Reading the interface of a minibinder against a metallophosphoesterase

The target is a metallophosphoesterase from Chloroflexota, possibly a single domain of the protein, and the binder is a 64-residue helical minibinder.

Target sequence: MRIAYTADLHGNLSDYRALCEFAALHKAEVVVVGGDLLPHAMRRDDALTVQRTFVEHSLAPLLRAFRAQHPTIAVYLLPGNDDWAAAYAAVEDLAAEELAYPLHEQVYRMAPDLWIAGYACVPPTPFSIKDFERCDERRMQPFSFEHALTSRSGVIQPLQRQEFEALPSIAEDLAALAGRSNPRRTVYVCHTPPADTPLDLMSNRRHVGSRALRAFIEQYQPPLTLHGHIHEAPSLSGTYVTRIGATWCINPGRDQRRFHGVLIDFTDGMVRMEHTVYGTQPE

Starting binder: MTDEELQELAEETYEELRDQIQELADGDLPEFYLQEKILRKAWQFGGDPEIERLEKAFKEVINR

Predicted complex (target, then binder):
Amino acid sequence: MRIAYTADLHGNLSDYRALCEFAALHKAEVVVVGGDLLPHAMRRDDALTVQRTFVEHSLAPLLRAFRAQHPTIAVYLLPGNDDWAAAYAAVEDLAAEELAYPLHEQVYRMAPDLWIAGYACVPPTPFSIKDFERCDERRMQPFSFEHALTSRSGVIQPLQRQEFEALPSIAEDLAALAGRSNPRRTVYVCHTPPADTPLDLMSNRRHVGSRALRAFIEQYQPPLTLHGHIHEAPSLSGTYVTRIGATWCINPGRDQRRFHGVLIDFTDGMVRMEHTVYGTQPE
Amino acid sequence: MTDEELQELAEETYEELRDQIQELADGDLPEFYLQEKILRKAWQFGGDPEIERLEKAFKEVINR
Repeated sequence: MRIAYTADLHGNLSDYRALCEFAALHKAEVVVVGGDLLPHAMRRDDALTVQRTFVEHSLAPLLRAFRAQHPTIAVYLLPGNDDWAAAYAAVEDLAAEELAYPLHEQVYRMAPDLWIAGYACVPPTPFSIKDFERCDERRMQPFSFEHALTSRSGVIQPLQRQEFEALPSIAEDLAALAGRSNPRRTVYVCHTPPADTPLDLMSNRRHVGSRALRAFIEQYQPPLTLHGHIHEAPSLSGTYVTRIGATWCINPGRDQRRFHGVLIDFTDGMVRMEHTVYGTQPE
Repeated sequence: MTDEELQELAEETYEELRDQIQELADGDLPEFYLQEKILRKAWQFGGDPEIERLEKAFKEVINR
């Protein structure tokens, strides 16, 4: 199995084209984007429209052309914390044309004995968009909850802390997801990186990944987990990959200068990765 | 963060966004886009205690 992976494209159409080119050049069998798909709006009052329009008028035509040229390359898309849930519905509609498969809380058979599953939510940030944020565990440290907004009603409106805290935790959602396939035969695409790894390091030297996700990986030992969210982590830590037990965990990172993609090969129990910027692992 | 480090971050953030701030000020919506950028910088470099301090420092830089 050969996977072309990236994350955090934030509606940069040039990077989506680069992804398609990368996948075709290297004969990837699947393309996966690991969250934060859609562009930021300049204004709140058109924020949903900006994201929907990007999907319908930019992403869909690009994927339609790509799928026409490469009908055997499947595309899987996970939302992230910068994507409005109300706009993600347009990404879900892409499945009707077989242009892409929405991953959030979905499980697909990717190959005869291999599944792919996705989970978009990240631990709380101070950022406004809360649709794909959740408490990490039931018992977690206090967190900032100012400027909170949700689009789940179909319009952008304030979200109250009590409403947010009533939602299932990341730990609870991952436990439910684990029951929907054999975890030892499932690739998990999770926008948050696992806590306390080279993948969740920020510029202020804090680790901001999910403890619940780390515990999930320790417990279930899937062959591969794919991440994003913390753009600078690979540059700061010196690696885009880590191991948790036997599990390979990847965060490609992102910067403004070059496309960050990872070509991932599963061959006879071997995992080989090549990053467009940082090179081959294991060397 | 020290007050000096916070001021430096506010100045750097302003320089990074200067063209966008100018364009948005001519339009009708600097605050949502700028607020989100400030929150990301504060979280990335400072942490939760620094968010309000950075917002204040950045508004002072904009209004100079």

All structures and binding effects here are computed predictions, not measurements.

The starting binder lays its second helix across target loops. Binder F32 and Y33 meet target R44 and M42, binder E36, L39 and R40 lie around target F127 and S128, and binder W43, Q44 and F45 sit near target M202 to N204. Each step mutates the parent sequence, meaning the best design so far, and is compared with it. Mutations always refer to the binder.

Step 1. I only have budget for variants that improve binding. Does W43Y/E52Y qualify?

Prediction: It doesn't; binding is about flat, and the parent stays. W43 fills a pocket lined by target T125, P126, F127, M202, V208, H229 and I230. The smaller tyrosine loses V208, H229 and I230 but reaches target F143 and keeps the backbone hydrogen bond to N204. In helix 3, E52Y removes a negative charge near target E146, and binder D48 gains a salt bridge with target R206. Gains and losses may cancel.

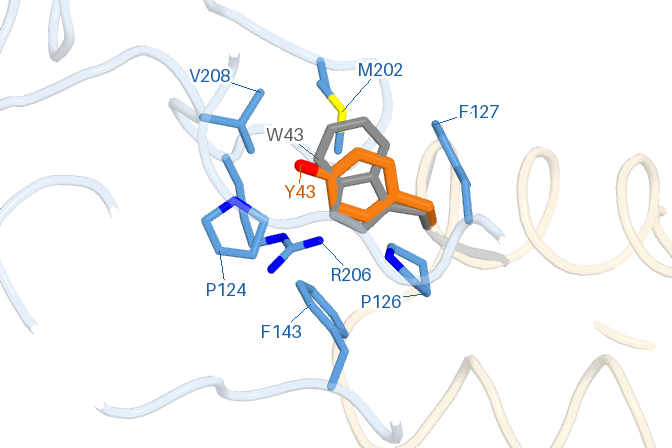
W43Y near target P126, F127, F143 and M202, with the old side chain gray, the new one orange and target residues blue. These views use one predicted model apiece and draw its polar contacts as dashes; the text counts only contacts that most of the models share.

Step 2. After L29Q/W43L, does the binder bind the target more or less avidly?

Prediction: Much less avidly, it seems, so neither mutation is kept. Loop residue L29 only grazes target M42 and R43, whereas W43 is surrounded by its pocket. The variant has no reliable placement, so its contacts cannot be read, but leucine plausibly fills too little of that space.

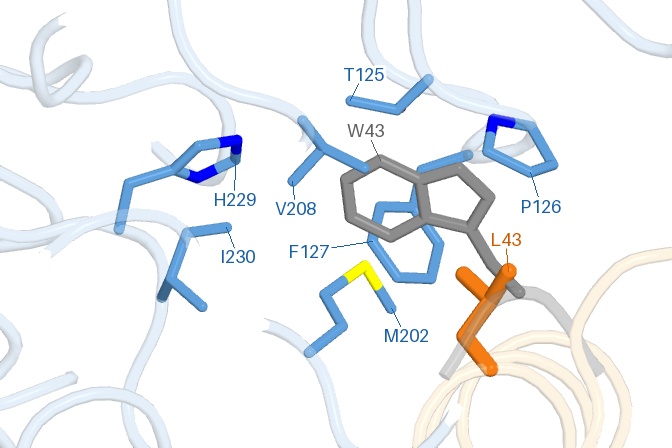
W43L among target P126, F127, M202, V208 and I230.

Step 3. Is E15S something I'd regret ordering, binding-wise?

Prediction: Not really; binding is essentially unchanged, and the parent stays. Neither glutamate nor serine at this helix 1 position makes lasting contact with the target.

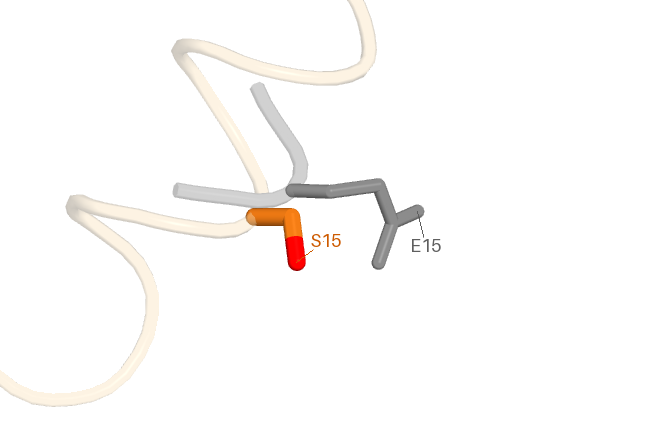
E15S, with no target residue near enough to draw.

Step 4. On a budget reserved for better binders, does W43L/G47H qualify?

Prediction: It doesn't; binding goes down sharply, and the variant is dropped. The tryptophan again leaves its pocket, while a bulky histidine replaces a loop glycine that skims target N204 and R206. No dependable bound arrangement emerges. W43L is common to both large losses, although crowding by histidine could contribute here.

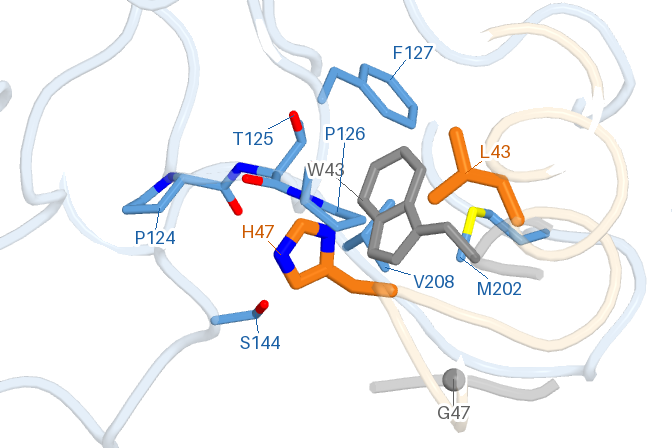
W43L/G47H laid onto the earlier design's pose, near target P126, F127, S144 and M202.

Step 5. Does R40F/F45T make the binder hold on more or less avidly?

Prediction: Less avidly, it seems, and the parent stays. In helix 2, R40 forms a salt bridge with target D82 and rests against F127, while binder F45 leans on target S203. Phenylalanine cannot pair with an aspartate, and threonine offers less surface than a ring. The variant's position is uncertain, and either change could be responsible.

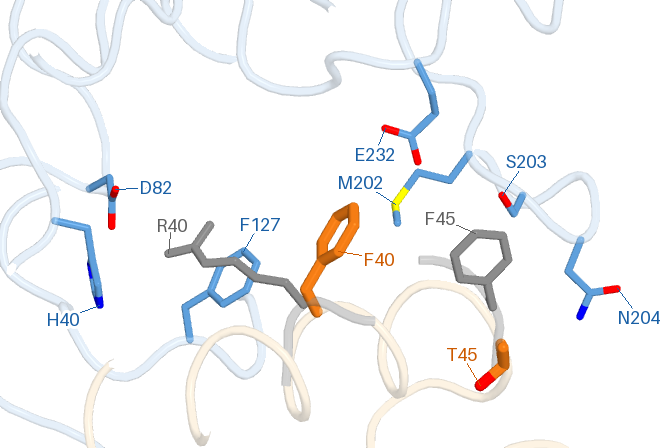
R40F/F45T near target D82, F127 and S203.

Step 6. Would I regret ordering L29Q alone?

Prediction: Not really; binding stays about the same, and so does the parent. Glutamine gives up leucine's faint touch on target M42 and R43 at no evident cost. This points to W43L as the likely cause of the loss in step 2.

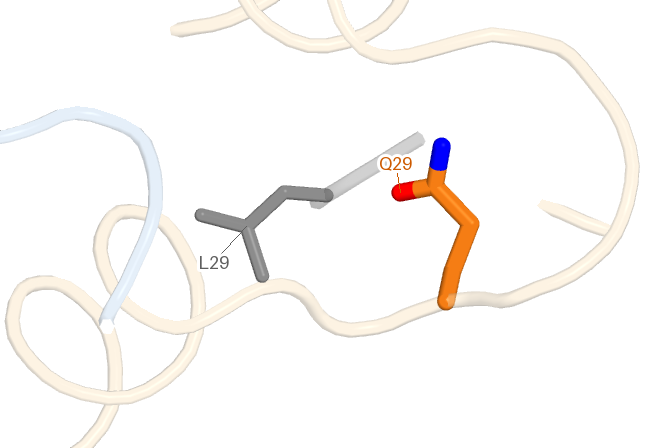
L29Q, with the old binder laid onto the new pose and no target residue near enough to draw.

Step 7. I can only pay for improved binding. Does E36L/Q44E qualify?

Prediction: It doesn't; binding falls steeply, and both mutations are discarded. E36 hydrogen-bonds to target S128 and its backbone, which a leucine side chain cannot do. Q44 hydrogen-bonds to target S203 and E232, so glutamate there would set one acid against another. Both explanations are inferences, since the variant settles into no trustworthy position.

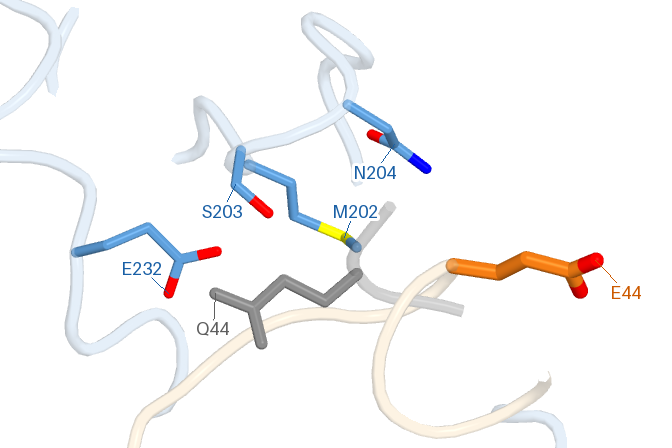
Q44E beside target S203, N204 and E232.

Step 8. After E36Q/L39R, is binding more or less avid?

Prediction: Apparently neither; binding looks unchanged, and the parent stays. Glutamine preserves both hydrogen bonds to target S128, suggesting that position 36 can manage without a charge. R39 trades leucine's contact with target F127 and H147 for a hydrogen bond to the P126 backbone and a salt bridge with E146. New polar bonds need not bring a net gain when they replace packing.

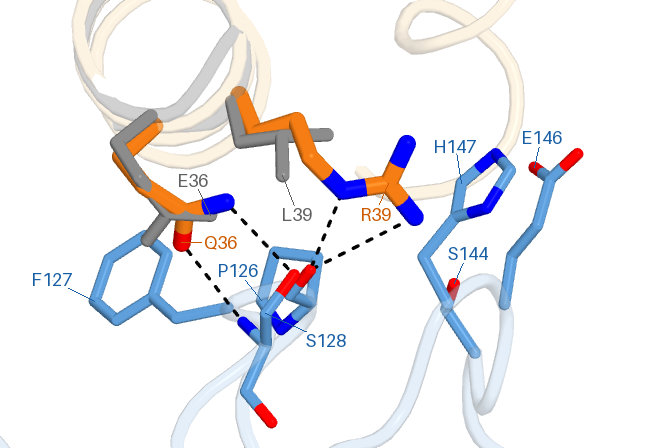
L39R and E36Q near target P126, F127, S128, E146 and H147.

Step 9. Is E55K an order I'd regret?

Prediction: Not really; binding holds level, and the parent is retained. This helix 3 residue only brushes target H147 with either charge. Binder Y33 gains contact with target H40, and binder G46 a backbone hydrogen bond to target N204, without evident benefit.

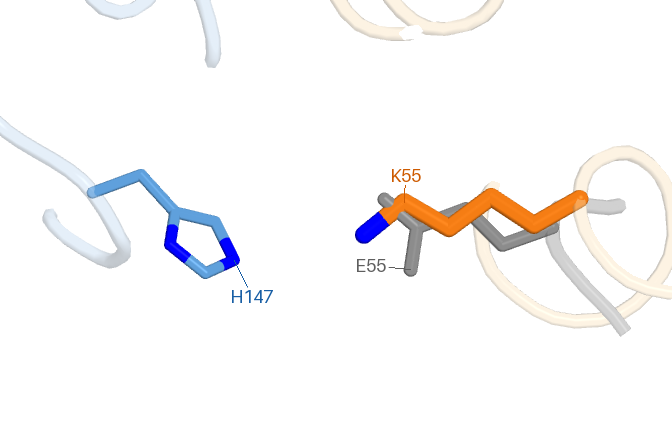
E55K beside target H147.

Step 10. My budget covers only variants that bind better. Does Q20E/A57E qualify?

Prediction: It qualifies; binding goes up greatly, and this becomes the parent sequence. Neither position, in helices 1 and 3 respectively, has steady target contact before or after. Instead, the binder's N-terminus engages: M1 lies against target S235 with a backbone hydrogen bond, and D3 forms a salt bridge with target R205. Binder E36 loses some of its hold on target S128, and binder I51 leaves target P126.

The added glutamates may shift the binder's fold or seating, but the contacts do not show how, and neither mutation can be credited alone.

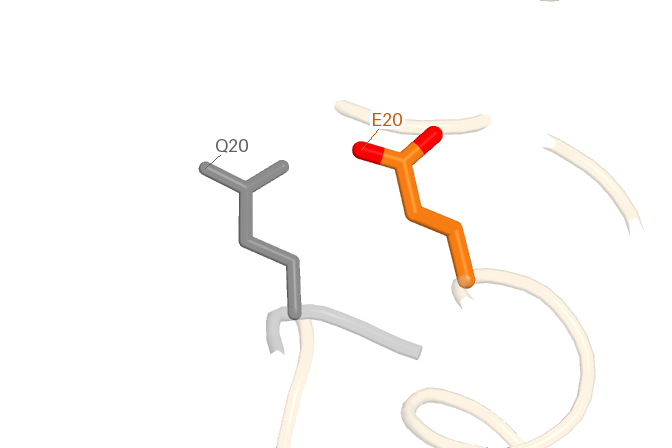
Q20E, with the old binder laid onto the new pose and no target residue near enough to draw.

Step 11. With I51M, does the new parent bind more or less avidly?

Prediction: More avidly, it seems, and I51M is carried forward. Neither side chain at this helix 3 position steadily touches the target, so contacts do not explain the gain. Flexible, unbranched methionine may simply suit the helix better.

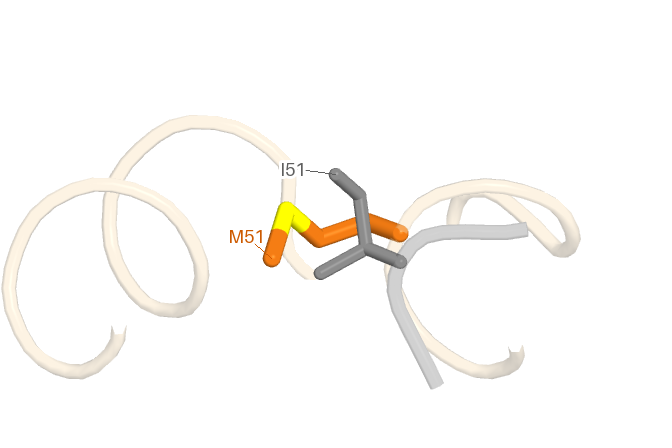
I51M, with no target residue near enough to draw.

Step 12. Binding-wise, would I regret L6A/E36D?

Prediction: Probably; binding gets much worse, and the parent stays. L6, in helix 1, now nestles against target S203 and L236, contacts that alanine loses. The shorter D36 gives up the hydrogen bond to target S128 and merely grazes H40. Binder M1 also leaves target S235 and L236. Fresh contacts from binder Q35 to target H147 and binder M51 to target P126 do not compensate, and either shortened side chain could be at fault.

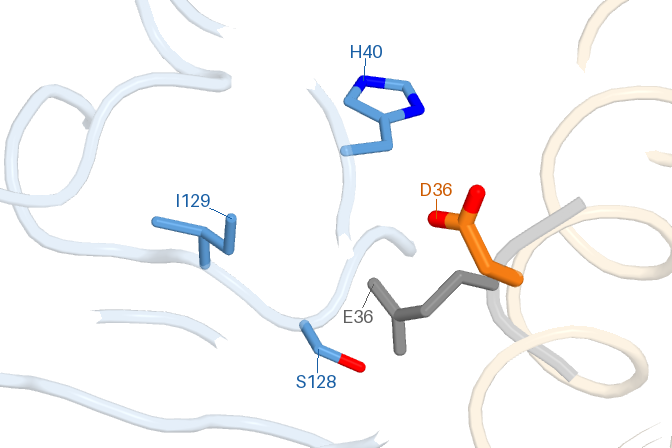
E36D near target H40, S128 and I129.

Step 13. If only better binders get funded, does Y33V qualify?

Prediction: It doesn't; binding drops a long way, and tyrosine stays. Both residues lie against target M42 and make a backbone hydrogen bond with it, and the variant even adds contact between binder Q35 and target H147. The contacts therefore leave the loss unexplained. Valine may cover less of the methionine, and its branching may strain helix 2.

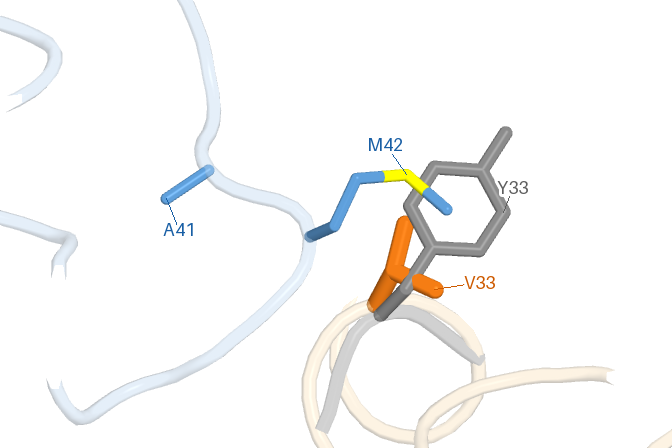
Y33V beside target A41 and M42.

Step 14. After P30G, does the binder grip more or less avidly?

Prediction: Far less avidly, it seems, so proline is retained. In the loop before helix 2, its ring sits against target M42 and R43, while glycine scarcely reaches M42. At the far end, binder M1 loses target S235 and L236, although binder E36 and M51 gain contacts. Proline likely supplies both a nonpolar surface and a stiffness that helps seat the binder.

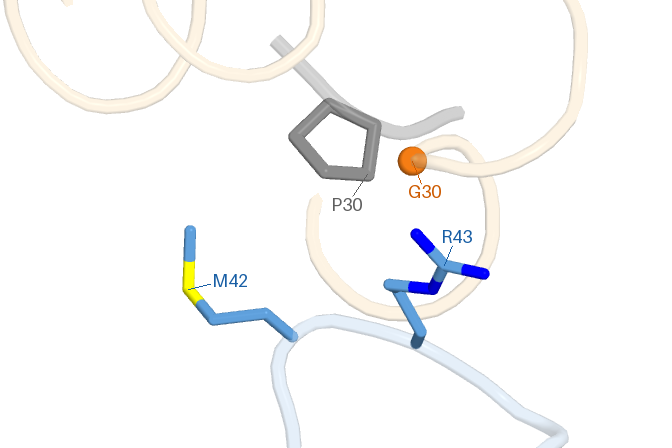
P30G beside target M42 and R43.

Step 15. Is L39I/R40H something I'd regret ordering?

Prediction: Probably; binding gets far worse, and the parent stays. Isoleucine keeps target F127 but exchanges H147 for P126. Histidine also keeps F127 but loses the salt bridge with target D82. Binder M1 again detaches, while binder L24 and D28 pick up target M42 and R43. The missing salt bridge would fit step 5 too, though R40 is never changed alone.

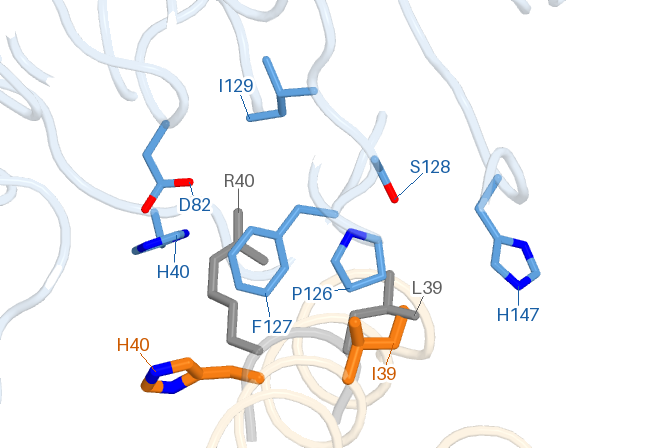
L39I/R40H near target D82, P126, F127 and H147.

Step 16. With money only for improved binding, does K56A qualify?

Prediction: It doesn't; binding is flat, and the parent stands. Neither lysine nor alanine at this helix 3 position has a steady partner on the target.

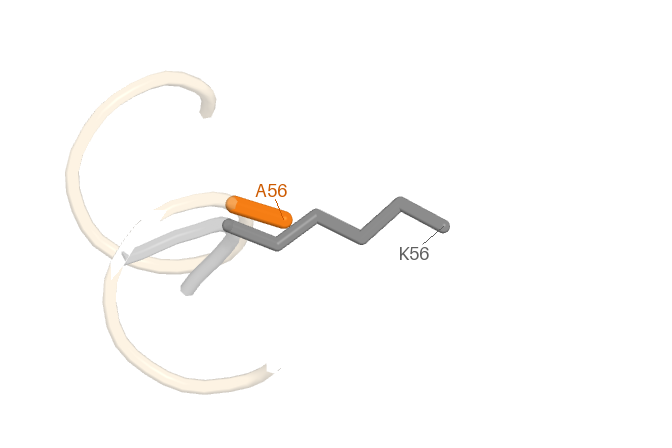
K56A, with no target residue near enough to draw.

The best design overall carries Q20E/I51M/A57E. It is predicted to bind far better than the start, with a confidently modelled interface.

Final binder: MTDEELQELAEETYEELRDEIQELADGDLPEFYLQEKILRKAWQFGGDPEMERLEKEFKEVINR

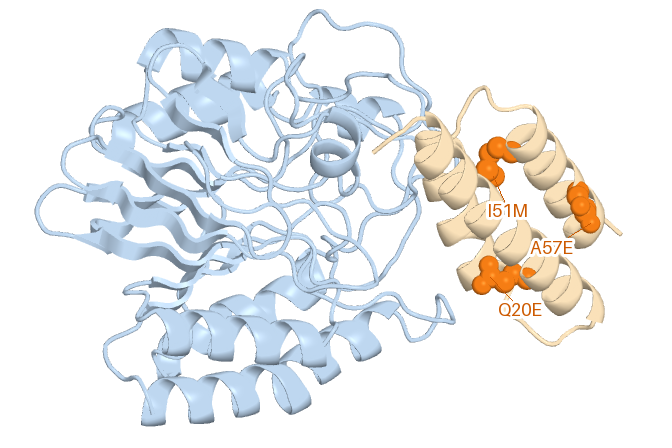
The whole final complex, with the target pale blue, the binder pale orange and the side chains that differ from the start as orange spheres.

What does this target want? The predictions favor a large aromatic at binder position 43, in the pocket around target F127 and M202. Tryptophan fits, tyrosine appears tolerable, and both leucine variants fare badly. They also favor binder P30 and Y33 against target M42, where the clearest evidence lies: glycine and valine, respectively, are each costly alone.

Paired mutations give more tentative support to arginine at binder position 40 facing target D82, a neutral hydrogen-bonding side chain at 44 facing target E232, and glutamate or glutamine at 36 reaching target S128. Binder L39 and F45 add packing, though 39 appears to accept arginine. At the N-terminus, the favored arrangement puts nonpolar M1 and L6 against target L236 and acidic D3 beside target R205.

The predictions argue against shrinking these side chains, removing the charge opposite target D82 or placing an acid opposite target E232. They also favor keeping E20, M51 and E57 in the binder, although none steadily touches the target: the computed gains here come from residues that appear to act indirectly.